The target is an RNA polymerase sigma-70 region 2 domain-containing protein from a Clostridiaceae bacterium. Its site is a helical surface where a hydrophobic patch lies among charged and polar side chains.

Target sequence: MNEREGQLLKMARNGNVKAFEELTAPHQRIVYNYLLLNCADEYEACRLSQDVFVRVFEMLISDAVDGDLFTCIYRTADEVRRQKAGASRMIS

Starting design, a 93-residue minibinder: MSEEEKKKIRIRGKLNGEEFEREFDLSDPEDRKEILEFFEELVEEEGKDGKEFILRVLMSPAFPLIMQAAGLSPEEQAEFYDKALEIAKKAKS

The two are predicted to dock like this:
């Protein structure tokens, strides 16, 4: 993690939403594309991507991120993808 | 920064070949309405590129997190997102 990313992470841990958005911006399209594989359309993938990063932010400010932030992002994306697959049997 | 700064989002882009940058207060329903009007203009003028811009904004955590900080209810947040998605769906080739 470079010096700039370290400063953004510190600010994000303290609840700075704009720092969190800047820190995670390179990952947002990657997560979106991953989720799109299991979505009916790009609009659903958008909402699930948003959910991933909101969950990660909440974990970050609650000191619940265990280990590397970026690993947490992709693990959370996989959880959301799996929950989407499970939700088909529960909701639709 | 101040409490008011936590409620604001900066939107940057290009409309009709001109760059723009504007700050919106998400606690202000008129500012939220202006964002949606801007999205409608983007789709009308830019077509698919306008749709892509909206989707890129909506996949970011910035809006929901700032709306939470601004005190918006889940219903108010959902209303904004549903309207924004309806606008994006109007984009045609």
């Amino acid at each position: 993690m470079n010096e700039r990313e370290g400063q953004l992470l510190k600010m994000a841990r303290n609840g700075n939403v704009k720092a969190f958005e800047e820190l995670t911006a390179p990952h947002q399209r990657i997560v979106y594309n991953y989720l799109l594989l299991n979505c009916a359309d790009e609009y659903e993938a958008c909402r699930l991507s948003q959910d991933v990063f909101v969950r990660v932010f909440e974990m970050l400010i609650s000191d619940a991120v265990d280990g590397d932030l970026f690993t947490c992002i992709y693990r959370t994306a996989d959880e959301v993808r799996r929950q989407k697959a499970g939700a088909s049997r529960m909701i639709s | 920064m101040s409490e008011e700064e936590k409620k604001k989002i900066r939107i940057r882009g290009k409309l009709n070949g001109e760059e723009f940058e504007r700050e919106f207060d998400l606690s202000d329903p008129e500012d939220r309405k202006e964002i949606l009007e801007f999205f409608e203009e983007l789709v009308e003028e830019e077509g698919k590129d306008g749709k892509e811009f909206i989707l890129r904004v909506l996949m970011s955590p910035a809006f929901p997190l700032i709306m939470q900080a601004a005190g918006l209810s889940p219903e108010e947040q959902a209303e904004f997102y549903d309207k924004a998605l309806e606008i994006a769906k109007k984009a045609k080739s």

All structures and binding effects here are computed, not measured. Substitutions are always in the binder, and each mutant is made from and compared with the working design, the best one so far.

The first mutant is L55V+P64E. L55, in helix 3, rests against target E42, Y43 and C46, and P64, in helix 4, against target Q50 and V54. Predicted affinity is far lower, and no reliable binding mode emerges. Valine's shorter reach or a charge beside the hydrophobic target V54 could be responsible.

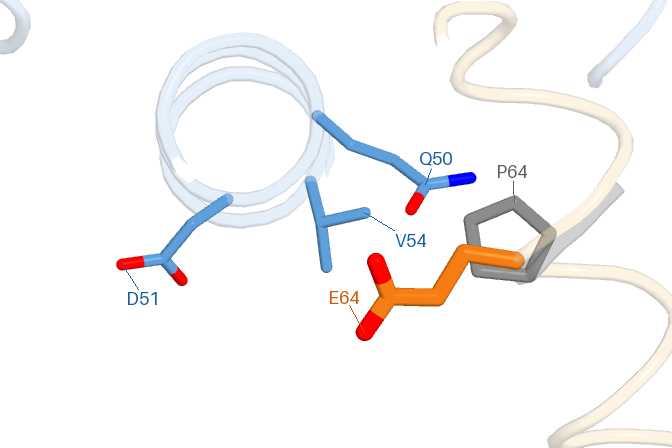
P64E beside target Q50, D51 and V54, with the old side chain gray, the new one orange and target residues blue. Each close-up shows one of several predicted models, with close polar atoms joined by dashes; some don't hold up in repeat predictions, and the text doesn't count them.

P64A+D82M changes the same proline along with D82, which forms a salt bridge from helix 5 to target R47. Predicted affinity is essentially unchanged, and the working design stays. A64 still touches target Q50, M82 meets target Y43, and binder S60 and A62 gain hydrogen bonds to target E21, perhaps offsetting the lost bridge.

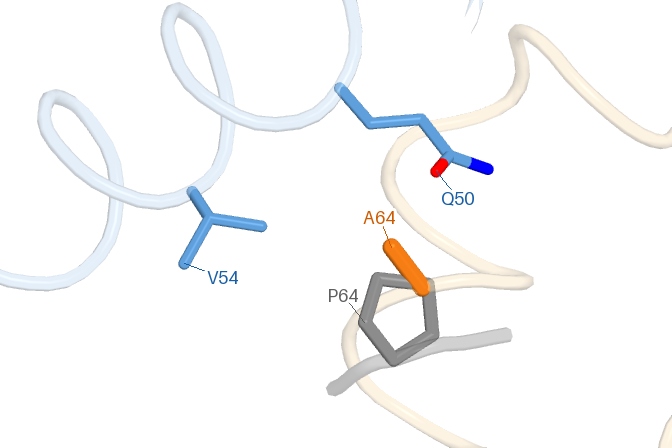
P64A with target Q50 and V54.

In E5P+K51Q, helix 1 residue E5 only grazes target K18, while K51 in helix 3 pairs with target E42 and hydrogen-bonds to target Y43. The predicted effect is strongly negative, leaving the binder's placement uncertain. Proline may disturb helix 1, so the lysine's contacts need not be the cause.

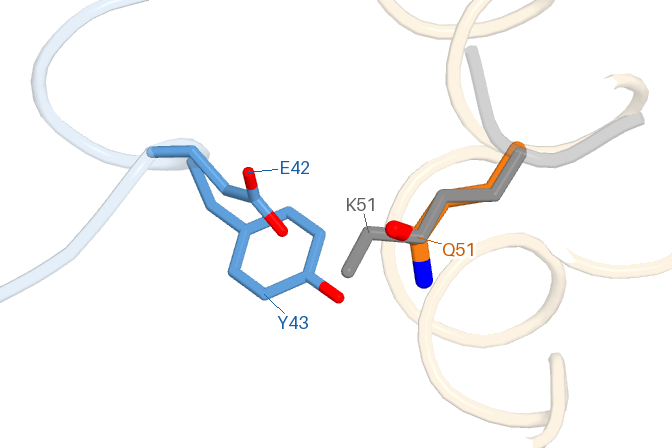
K51Q near target E42 and Y43.

R56K+M59R alters helix 3, where R56 sits near the like-charged target R29 and M59 lies across target Q28, R29, Y32 and C46. This mutant underperforms in silico and has no dependable pose. R59 would put another positive charge near target R29, probably a poor exchange for methionine's nonpolar packing.

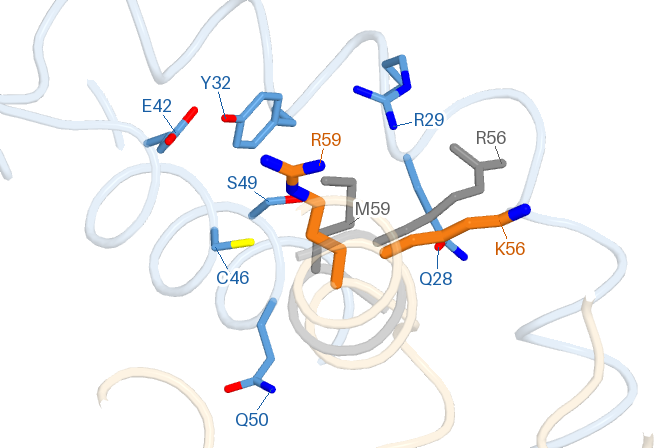
M59R and R56K with target Q28, R29, Y32 and C46.

L58K+L85P replaces L58, which touches target C46 and hydrogen-bonds through its backbone to target Q50, and L85, which leans on target Y43. Predicted affinity decreases sharply, with no well-defined complex. Lysine may be costly to bury, and proline may break helix 5.

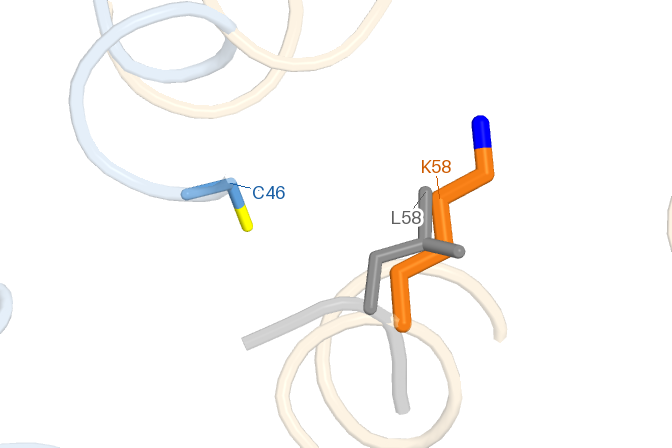
L58K next to target C46.

Both substitutions in Q77G+D82E fall in helix 5. Q77 has no lasting target contact, and D82 pairs with target R47. Predicted affinity increases, and this becomes the working design. Neither new residue holds a steady contact, but binder S60 gains a hydrogen bond to target E21, and binder Y81 settles against target R47 and bonds to its backbone. A small repositioning may explain the gain, which cannot be assigned to either substitution alone.

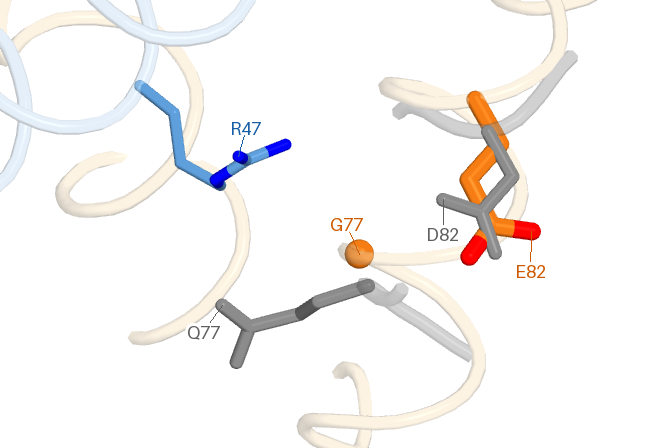
D82E and Q77G with target R47.

S60T+P61M sits at the entry to helix 4. Loop residue S60 bonds to target E21, and P61 nestles against target F20, F53 and V54. The mutant underperforms badly in silico and cannot be placed with confidence. Proline's compact ring probably both fits the aromatic patch and starts the helix, though the branched threonine could also crowd the loop.

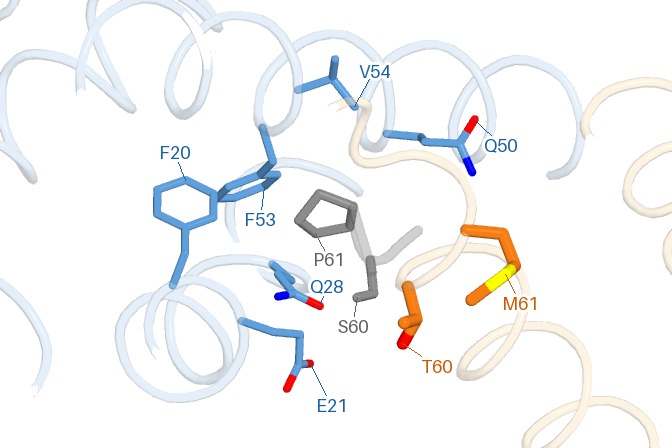
P61M and S60T with target F20, E21, F53 and V54.

E52L+R56H changes the helix 3 residues around target R29, which forms a salt bridge with E52 and lies close to R56. Predicted affinity is much lower, with no settled pose. Any relief of repulsion seems outweighed, possibly by the loss of the bridge.

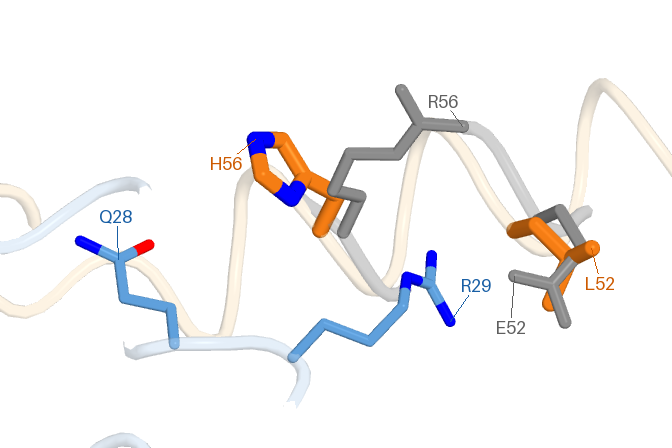
R56H and E52L near target Q28 and R29.

E52R+A88G reverses the charge of that bridging glutamate and trims A88, which brushes target Y43. The predicted effect is large and negative, and the interface is unresolved. R52 would likely repel target R29, while glycine may loosen helix 5.

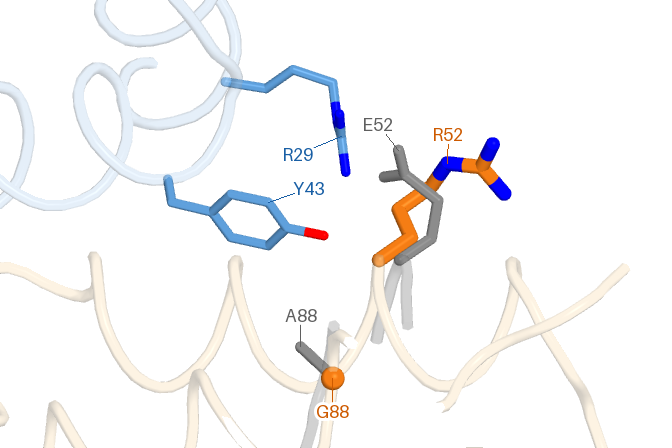
E52R and A88G with target R29 and Y43.

In E5D+S60N, the original residues make a glancing contact with target K18 and a hydrogen bond to target E21, respectively. Predicted affinity decreases steeply, and no trustworthy pose results. Asparagine can also donate a hydrogen bond, so the loop may need serine's small size, although the shorter acid at position 5 could contribute.

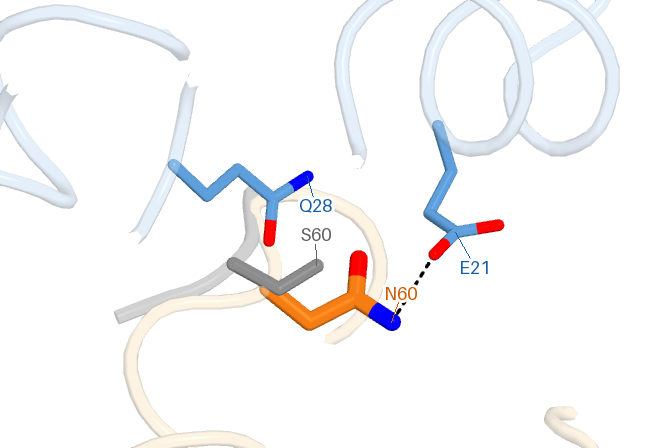
S60N beside target E21 and Q28.

M1Q+E52Y replaces the terminal M1, which hardly reaches target N16, and again E52, the partner of target R29. Predicted affinity is far lower, without a clear binding mode. Leucine, arginine and tyrosine all remove the negative charge at position 52, suggesting that it matters, though none is tested alone.

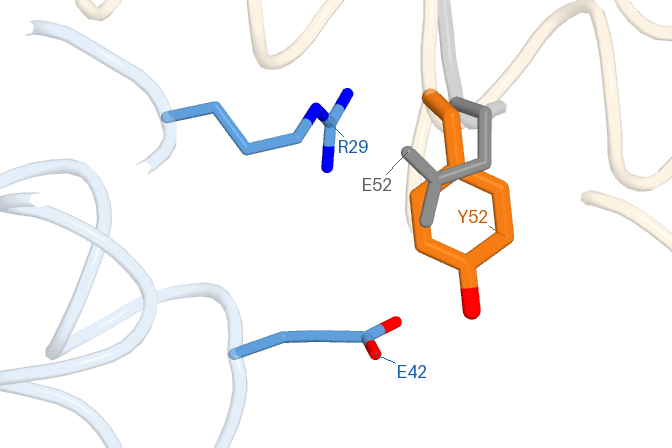
E52Y with target R29 and E42.

K51I+Q68R changes K51, still paired with target E42, and Q68, a helix 4 residue with no regular target partner. The predicted effect is positive, and both substitutions are carried forward. I51 makes no steady contact, but R68 forms a salt bridge with target E58, and binder K92 takes over the pairing with target E42. Binder S60 loses its bond to target E21, and binder P61 its contact with target V54. The new charge pair plausibly secures the edge of the hydrophobic patch.

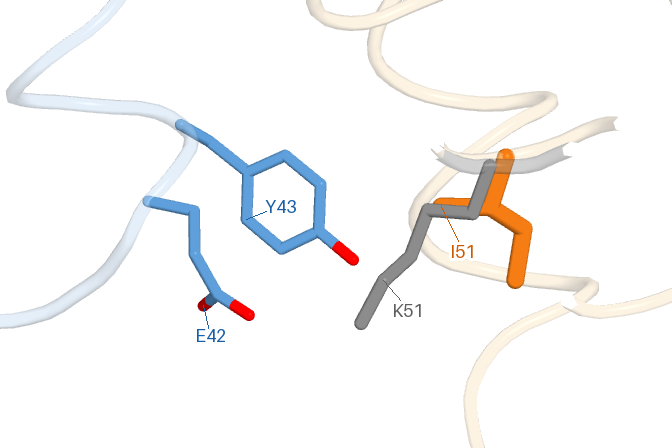
K51I near target E42 and Y43.

In E18K+Y81L, binder E18 lies in strand 2 without a persistent target contact, while Y81 rests on target R47 and Q50 and bonds to the arginine's backbone. The mutant outperforms the working design in silico and replaces it. L81 keeps the packing without the hydrogen bond, and the new lysine finds no steady partner. Binder L85 now reaches target R47, while binder L58 and M59 leave target C46. The smaller leucine may seat helix 5 better, but an indirect effect of the charge reversal is also possible.

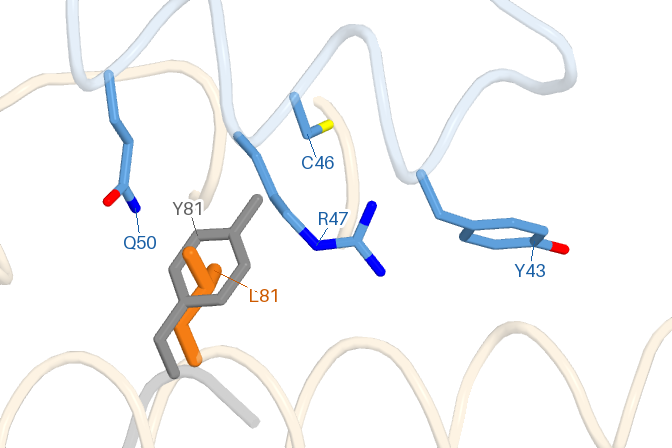
Y81L with target Y43, C46, R47 and Q50.

P61I+E82Q replaces the proline against target F20 and F53, along with E82, which by now lies along target R47 and forms a salt bridge with it. Predicted affinity decreases greatly, and the pose is uncertain. Isoleucine, like methionine, may fit poorly in the proline's place, and glutamine lacks the charge for the bridge.

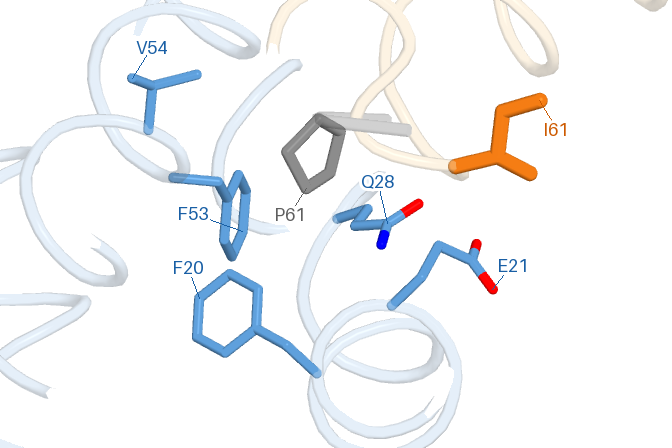
P61I among target F20, F53 and V54.

R68Y+E82D changes the partners of target E58 and R47, respectively. The predicted effect is strongly negative. D82 keeps the salt bridge but not glutamate's packing, and Y68 has no stable contact. Losing the pairing with target E58 is a likely cause, and the shorter acid may add to it.

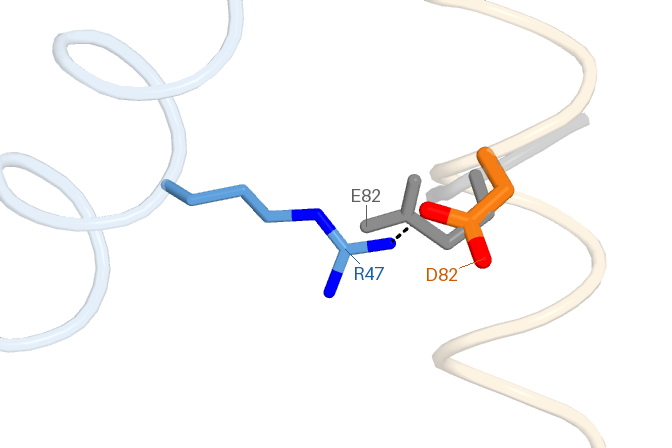
E82D beside target R47.

In E5M+E82V, E5 starts with a backbone hydrogen bond to target K18, and E82 with its bridge to target R47. The mutant underperforms by a wide margin in silico, yielding no convincing complex. Valine cannot pair with arginine, and removing an acid near target K18 may also be unfavorable.

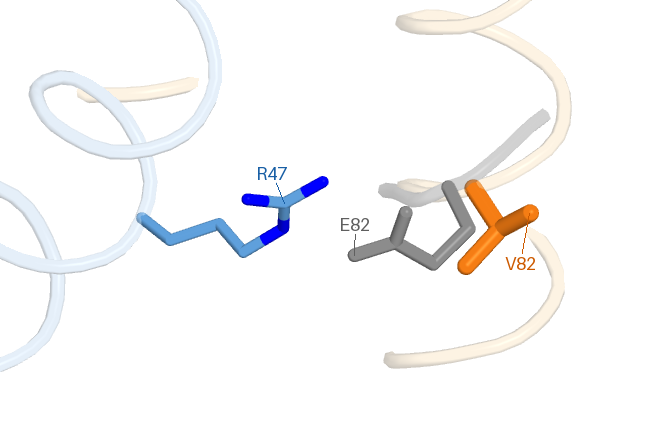
E82V next to target R47.

R56Q+L65M replaces R56, now hydrogen-bonded to target Q28 and the backbone of target A25, and L65, which sits among target V17, V54 and F57. Predicted affinity is much lower, and the binder has no reliable placement. Arginine's bonds may be worth more than its repulsion from target R29 costs, or flexible methionine may fill the patch less well than leucine.

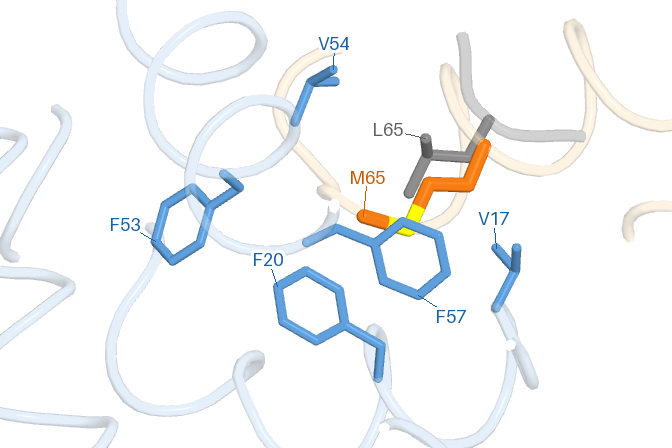
L65M with target V17, F20, F53, V54 and F57.

The best design overall carries E18K+K51I+Q68R+Q77G+Y81L+D82E. Its predicted affinity is far higher than the starting design's, and its interface is modelled with confidence.

Final sequence: MSEEEKKKIRIRGKLNGKEFEREFDLSDPEDRKEILEFFEELVEEEGKDGIEFILRVLMSPAFPLIMRAAGLSPEEGAEFLEKALEIAKKAKS

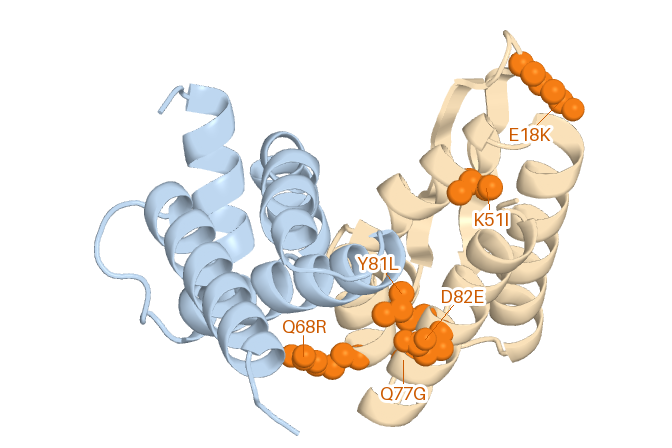
The final complex, with the target pale blue, the binder pale orange and side chains that differ from the start as orange spheres.

Against this target, the predictions favor a compact nonpolar center: binder P61 on target F20 and F53, binder P64 on target Q50 and V54, and binder L65 on target V17, V54 and F57. Binder M59 extends the packing to target Q28, R29 and Y32, and leucines at binder positions 55, 81 and 85 cover the stretch from target Y43 to Q50.

Around that center they favor complementary charges, with binder R68, E82 and K92 facing target E58, R47 and E42, respectively. They also favor a small hydrogen-bonding serine at position 60 for target E21, and arginine at 56 for target A25 and Q28. Binder E52 appears worth keeping, although its salt bridge is not among the final contacts.

The changes to avoid are new prolines in helices, charges at the nonpolar positions 58, 59 and 64, larger residues at 60 and 61, and loss of the arginine at 68. Because every mutant combines two substitutions, these preferences for individual positions remain inferences.